# An antibody Fv against superinfection exclusion protein

The surface of superinfection exclusion protein covered by this antibody Fv combined strands bearing tryptophan and isoleucine, a largely nonpolar loop carrying a lysine, and a loop rich in acidic residues. All structures and binding outcomes described here were computed, and none came from an assay.

Target sequence: MKLRVWHIPQVPMKPFIVEVGSVEEGVRMMDALADYDAFQYDNNIKPDYCNANGLQMFDESLTDQDLEDMELDDRWIDWYSECQCYDDPREYLESLKEETTAA

Starting Fv: VH: QVQLVQSGAEVKKPGSSVKVSCKASGYGFRRSVIHWVRQAPGQGLEWMGEILIMNDRTDYNQRFKGRVTITADESTSTAYMELSSLRSEDTAVYYCARWNLLRGGRIGIWGQGTLVTVSS VL: DIVMTQTPLSLSVTPGQPASISCRSSQSVVDEDGDDLLHWYLQKPGQSPQLLIYEASNRYSGVPDRFSGSGSGTDFTLKISRVEAEDVGVYYCMQSLDKPPTFGQGTKLEIK

Backbone model:
Amino acid sequence: MKLRVWHIPQVPMKPFIVEVGSVEEGVRMMDALADYDAFQYDNNIKPDYCNANGLQMFDESLTDQDLEDMELDDRWIDWYSECQCYDDPREYLESLKEETTAA
Amino acid sequence: QVQLVQSGAEVKKPGSSVKVSCKASGYGFRRSVIHWVRQAPGQGLEWMGEILIMNDRTDYNQRFKGRVTITADESTSTAYMELSSLRSEDTAVYYCARWNLLRGGRIGIWGQGTLVTVSS
Amino acid sequence: DIVMTQTPLSLSVTPGQPASISCRSSQSVVDEDGDDLLHWYLQKPGQSPQLLIYEASNRYSGVPDRFSGSGSGTDFTLKISRVEAEDVGVYYCMQSLDKPPTFGQGTKLEIK
Repeated sequence: MKLRVWHIPQVPMKPFIVEVGSVEEGVRMMDALADYDAFQYDNNIKPDYCNANGLQMFDESLTDQDLEDMELDDRWIDWYSECQCYDDPREYLESLKEETTAA
Repeated sequence: QVQLVQSGAEVKKPGSSVKVSCKASGYGFRRSVIHWVRQAPGQGLEWMGEILIMNDRTDYNQRFKGRVTITADESTSTAYMELSSLRSEDTAVYYCARWNLLRGGRIGIWGQGTLVTVSS
Repeated sequence: DIVMTQTPLSLSVTPGQPASISCRSSQSVVDEDGDDLLHWYLQKPGQSPQLLIYEASNRYSGVPDRFSGSGSGTDFTLKISRVEAEDVGVYYCMQSLDKPPTFGQGTKLEIK
């Protein structure tokens, strides 16, 4: 499963894209990018910021018609867990910790 | 299919408020910026404000001086625009429109419009 | 606010002939990546606006190739190579670089 993070440091602008190898890496990357915006602001590197980010997964099964219907430019869609129980990567990771602790 | 369906026409008295709904269907509501644009009879388009769904961040056109409130409910995929202290010049068609945050500043999907008539 | 000025405000065109609409912004609408955040809409009679051209020159999905956009910075043009009856309506340019986003005053296209 191919995963990537998108990050917009100042909405609206084009996203900064980073491929990641896991959901855990994706969450760490998103947090680091957001924290870096705050760091730059706090140190007078930039005058303000308004960021947003998210985790995507690549779905090679989407057709060109699917892309049009979904208003997408490519086959990267919002991440969801394999069981489709989670669409928030942080909640998903927390659920895995609970399983590990119980074991 | 991404679509926006708005609530029906309303007739209001001056001094009252109106709340127009905009229900989204299809993929990507959370990554949407929902814009509100109005058009008075025979006139052009005027941007009123927007909401970024994923974090509820709003921005408003200062011409409305705090009379506009934009909200959203992710559980129903619905955005709302409320205009208070209505005046006869607020008679217009009110549109919601969707921008996919990742598709660069293009507003590609519009609701059908909601006519709000303000008369005594 | 960035003021968007369209010319002409009204246009009467014989079917099959070309049409050209100009849009000028009071300041540059180019973002940091060099993209022109200038978009063209058509509002057909009794309908909501529909996107034709985004970022100055890119045709939106489903828009016929007789529509084209050009220009950069502050000066932009929408062209229709062969006007058809279905092209009747009001054309608006809109900038999305600065808030508030602003529209031109519109160009009404009619068939003569």

Numbering runs sequentially along each chain and follows no antibody scheme. Binder residues are marked VH or VL, and unmarked residues belong to the target. Each round was compared with the parent sequence, the best design up to that point.

## 1. VL Asp33Trp and Tyr60Lys

VL Asp33Trp with VL Tyr60Lys left the ranking about level. The tryptophan lay against target Lys14 as the aspartate had, and VL Glu55 gained a salt bridge to that lysine. VL Lys60 lost the tyrosine's hydrogen bond to Glu71, so gain and loss may have cancelled. Neither substitution was kept.

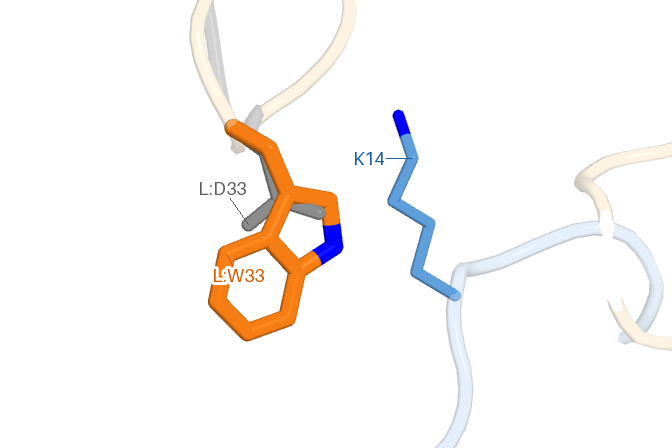
VL Asp33Trp beside target Lys14, with the old side chain gray, the new one orange and the target blue. The close-ups each come from a single predicted structure, whose polar contacts are dashed; the text goes by what most predictions agree on, which may be fewer bonds.

## 2. VH Asn100Asp and Arg103Gln, VL Tyr60His

Combining VH Asn100Asp, VH Arg103Gln and VL Tyr60His made little predicted difference, and the parent sequence stayed. VH Gln103 gave up the arginine's salt bridges to Glu71 and Asp73 but hydrogen-bonded to the Glu71 backbone, as VH position 100 no longer did. VL His60 only grazed Glu71. Those salt bridges appeared dispensable.

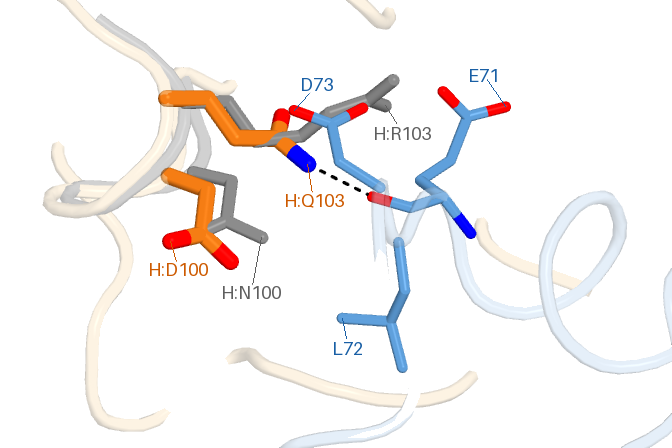
VH Arg103Gln and Asn100Asp with target Glu71, Leu72 and Asp73.

## 3. VH Arg57Phe and Arg106His

The design with VH Arg57Phe and Arg106His ranked alongside the parent sequence and was not retained. Phenylalanine took over the arginine's packing against Cys50. The histidine lost the salt bridge to Asp73, and VL Asp33 eased off Lys14, at no evident net cost.

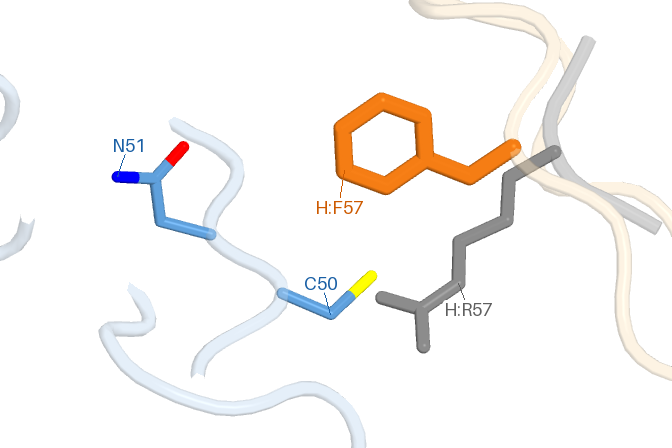
VH Arg57Phe near target Cys50 and Asn51.

## 4. VH Arg31Lys and Leu101Arg, VL Asp33Ile

VH Arg31Lys, VH Leu101Arg and VL Asp33Ile were predicted to destabilize the complex greatly. Previously, VH Arg31 had rested on Trp6 and paired with Asp78, while VH Leu101 sat among Trp6, Ile8 and Val11. The Fv now docked differently: VH Lys31 reached Asp59, Met70 and Tyr80, VH Arg101 paired with Asp87, and VL Ile33 met Ile8 and Pro15. Placing a charge in a nonpolar patch may have driven the move.

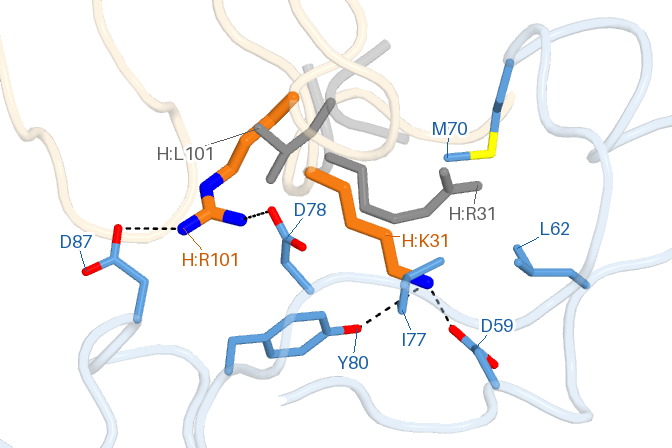
VH Arg31Lys and Leu101Arg, with the old binder laid onto the new pose, near target Asp59, Asp78, Tyr80 and Asp87.

## 5. VH Arg103Tyr and Gly104Pro

VH Arg103Tyr and Gly104Pro were predicted to stabilize the complex and entered the parent sequence. The tyrosine exchanged salt bridges for packing against Leu72 and Asp73 and a hydrogen bond to the Asp73 backbone. Proline reached Met13 and Lys14, where glycine had made no lasting contact, and may also have stiffened CDR-H3. Together these apparently outweighed the lost bond from VH Asn100 to the Glu71 backbone.

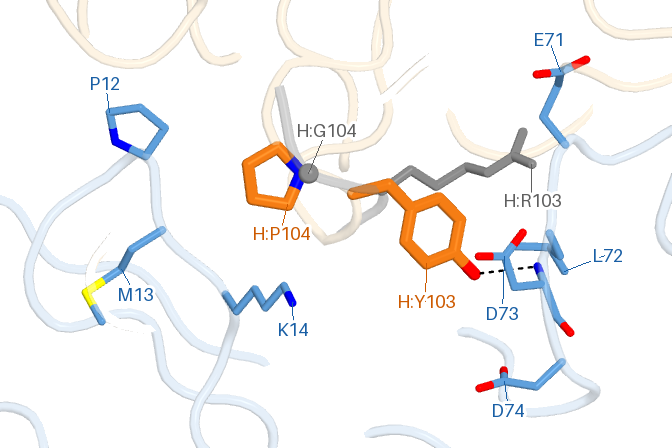
VH Arg103Tyr and Gly104Pro with target Met13, Lys14, Leu72 and Asp73.

## 6. VH Asn55Leu, VL Asn58Lys

With VH Asn55Leu and VL Asn58Lys, the ranking hardly moved and the parent sequence stood. The leucine skimmed Cys50, Asn51 and Ala52, where asparagine had skimmed only Asn51. VL position 58 engaged the target with neither side chain.

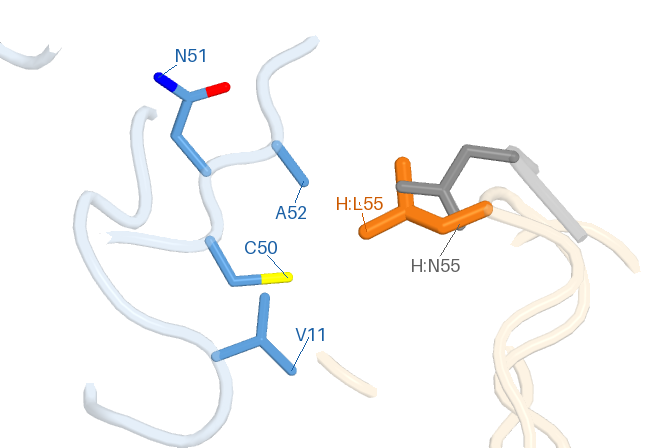
VH Asn55Leu beside target Cys50, Asn51 and Ala52.

## 7. VL Asp33Gln and Tyr60His

VL Asp33Gln plus Tyr60His ranked about equal to the parent sequence and was set aside. Glutamine settled more closely against Lys14, perhaps offsetting the loss of hydrogen bonds from VL Tyr60 to Glu71 and from VL Ser61 to Glu68.

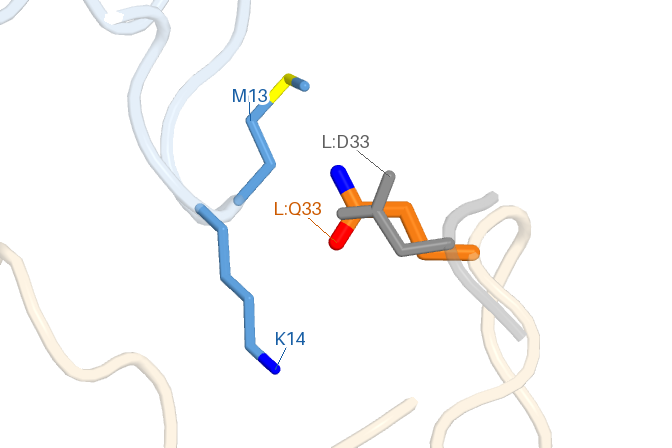
VL Asp33Gln with target Met13 and Lys14.

## 8. VH Leu52Ile and Tyr103Arg

Introducing VH Leu52Ile and Tyr103Arg lowered the ranking. The isoleucine moved closer to Val11, and arginine restored a salt bridge to Asp73. However, the tyrosine's packing against Leu72 disappeared, as did that of VH Val2 on Met70, VH Leu101 on Ile8 and VH Pro104 on Met13. Charge pairing seemed a poor trade for these nonpolar contacts.

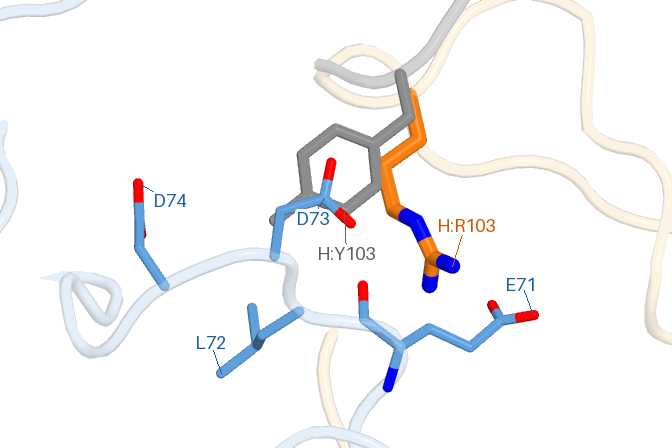
VH Tyr103Arg facing target Glu71, Leu72 and Asp73.

## 9. VH Met54Trp and Leu102Val

The variant carrying VH Met54Trp and Leu102Val ranked far lower. Both original residues had leaned on Trp6, with the methionine also meeting Ala52 and the leucine Pro15. The new complex could not be modelled reliably, so crowding by tryptophan or a gap left by valine remained conjecture.

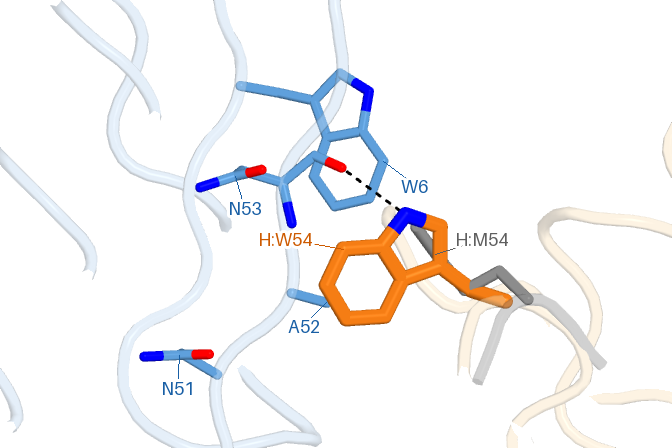
VH Met54Trp with target Trp6, Asn51, Ala52 and Asn53.

## 10. VH Arg106Gln, VL Asp33Gly

VH Arg106Gln and VL Asp33Gly were predicted to destabilize the complex. The salt bridge to Asp73 faded to a glancing contact, and glycine lost the aspartate's light touch on Lys14. That bridge had gone without penalty in round 3, so either it mattered more in the altered CDR-H3 or the accompanying substitutions made the difference.

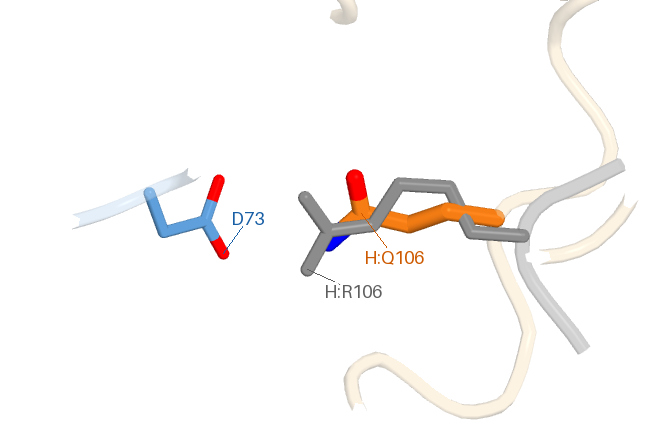
VH Arg106Gln opposite target Asp73.

## 11. VH Asn55Leu and Tyr103Arg, VL Asp31Asn

Together, VH Asn55Leu, VH Tyr103Arg and VL Asp31Asn ranked lower than the parent sequence. The leucine made only light contacts, and VL position 31 made no lasting ones. Arginine again paired with Asp73 but left Leu72, while VH Pro104 lost Met13 and VH Tyr27 lost Ile77. The resemblance to round 8 pointed to removal of VH Tyr103 as the likely cause.

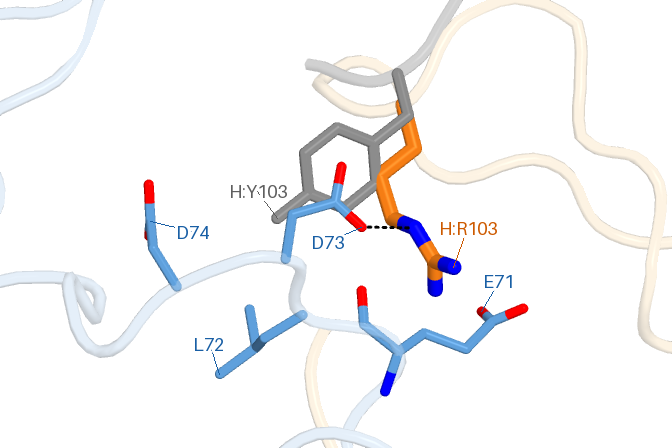
VH Tyr103Arg alongside target residues Glu71 to Asp74.

## 12. VH Arg98Lys and Arg106Ser, VL Tyr60Asn

VH Arg98Lys, VH Arg106Ser and VL Tyr60Asn produced a design that ranked much lower. The lysine gained a salt bridge to Glu71, but serine lost the bridge to Asp73 and asparagine the hydrogen bond to Glu71. Each loss had been tolerated in some earlier round, so releasing both holds on the acidic loop at once may have been too much.

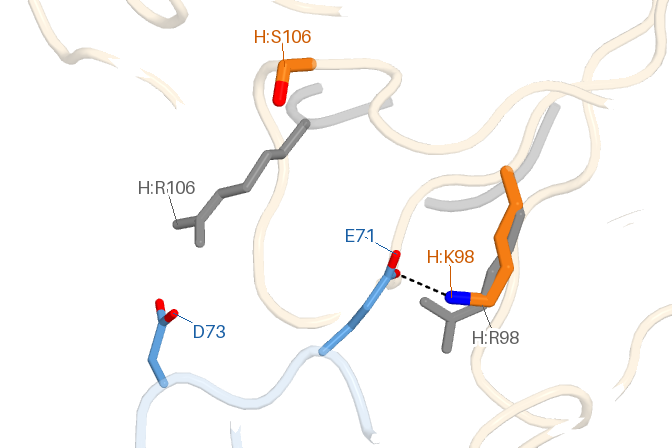
VH Arg98Lys and Arg106Ser with target Glu71 and Asp73.

## 13. VH Tyr27Phe, VL Tyr60Leu

For VH Tyr27Phe with VL Tyr60Leu, the prediction was a large destabilization. Lacking the hydroxyl that had bonded to the Asp78 backbone, VH Phe27 also came away from Met70, Leu72 and Ile77. Hydrogen bonds from VL Tyr60 to Glu71, VL Ser61 to Glu68 and the VH Val2 backbone to Asp69 vanished too. Since VL Tyr60 had been replaceable in rounds 1, 2 and 7, the VH hydroxyl was plausibly an anchor, though it was not tested alone.

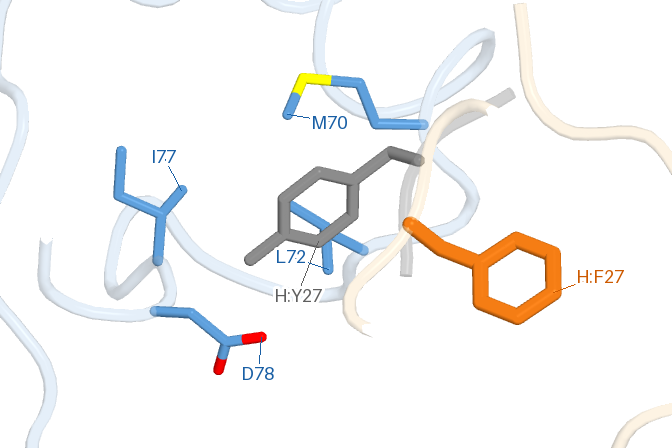
VH Tyr27Phe among target Met70, Leu72, Ile77 and Asp78.

## 14. VH Asn55Leu and Gly108Ser, VL Asp33Gln

The combination of VH Asn55Leu, VH Gly108Ser and VL Asp33Gln ranked higher and became the parent sequence. Serine supplied a hydrogen bond to Glu71 that glycine had lacked. The leucine brushed Cys50 to Ala52, and the glutamine brushed Met13 and Lys14. Both had appeared in neutral rounds, which suggested a contribution from the serine without isolating it.

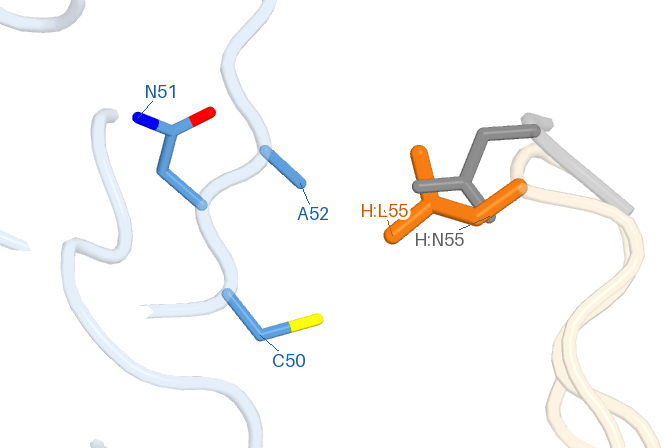
VH Asn55Leu near target Cys50, Asn51 and Ala52.

## 15. VH Leu52Ile and Trp99Glu

VH Leu52Ile and Trp99Glu were predicted to stabilize the complex, and both were carried forward. The isoleucine sat more loosely on Val11, glutamate gave up the tryptophan's contact with Pro12, and VH Leu101 left Trp6, while VL Tyr60 gained packing against Glu71. These changes, mostly losses, did not explain the improvement.

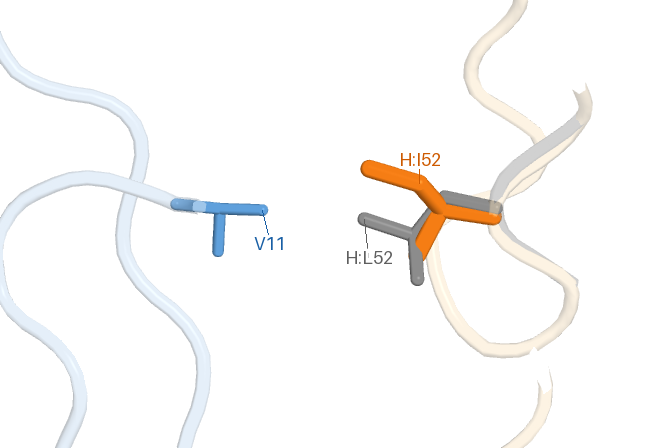
VH Leu52Ile next to target Val11.

## 16. VH Ile52Val, Arg98Ser and Leu102Tyr

With VH Ile52Val, Arg98Ser and Leu102Tyr, the design ranked lower. The tyrosine stayed on Trp6 and hydrogen-bonded to Gln56 but left Pro15, and serine lost the arginine's faint contact with Glu71. VH Val52, Leu55 and Arg57 gathered on Val11, while VL Gln33 let go of Met13 and the Lys14 backbone. The new contacts apparently failed to repay those lost from Met13 to Pro15.

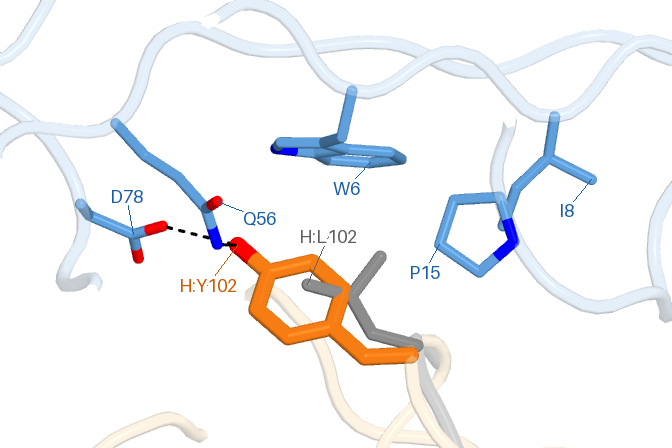
VH Leu102Tyr with target Trp6, Pro15 and Gln56.

## The resulting design and what the predictions favored

The best design came from round 15 and ranked far higher than the start. It carried VH Leu52Ile, Asn55Leu, Trp99Glu, Arg103Tyr, Gly104Pro and Gly108Ser, plus VL Asp33Gln, and its interface was modelled with confidence.

Final Fv: VH: QVQLVQSGAEVKKPGSSVKVSCKASGYGFRRSVIHWVRQAPGQGLEWMGEIIIMLDRTDYNQRFKGRVTITADESTSTAYMELSSLRSEDTAVYYCARENLLYPGRISIWGQGTLVTVSS VL: DIVMTQTPLSLSVTPGQPASISCRSSQSVVDEQGDDLLHWYLQKPGQSPQLLIYEASNRYSGVPDRFSGSGSGTDFTLKISRVEAEDVGVYYCMQSLDKPPTFGQGTKLEIK

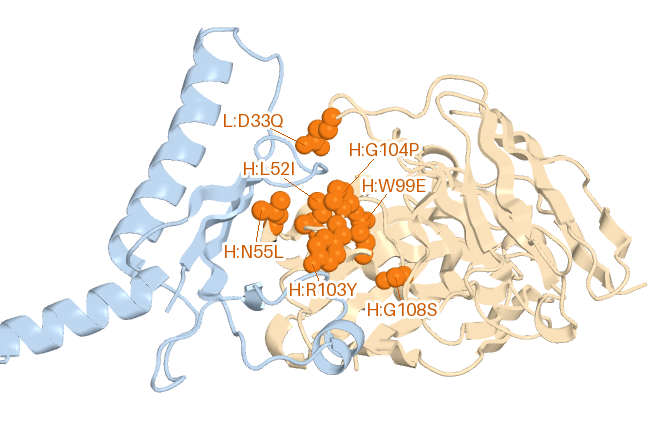
The whole final complex, with the target pale blue, the binder pale orange and side chains that differ from the start as orange spheres.

On the target's acidic loop, the predictions favored packing and hydrogen bonds over positive charge alone. Tyrosine suited VH 27 and VH 103, each laying a ring against Leu72 and bonding to target backbone. VH Ser108 and VL Tyr60 offered hydroxyls to Glu71, while VH Arg106 paired with Asp73.

Around Trp6, the preferred designs kept medium-sized nonpolar side chains, VH Met54 and VH Leu102, with VH Arg31 bridging to Asp78. At Met13 and Lys14, they used VH Pro104 and VL Gln33 for close contact, and VL Asp35 and VL Glu55 to balance the lysine's charge.

The changes to avoid, each seen only alongside other substitutions, were removing the VH Tyr27 hydroxyl, returning VH 103 to arginine, putting arginine at VH 101, resizing the side chains on Trp6, and giving up VH Arg106 and VL Tyr60 together.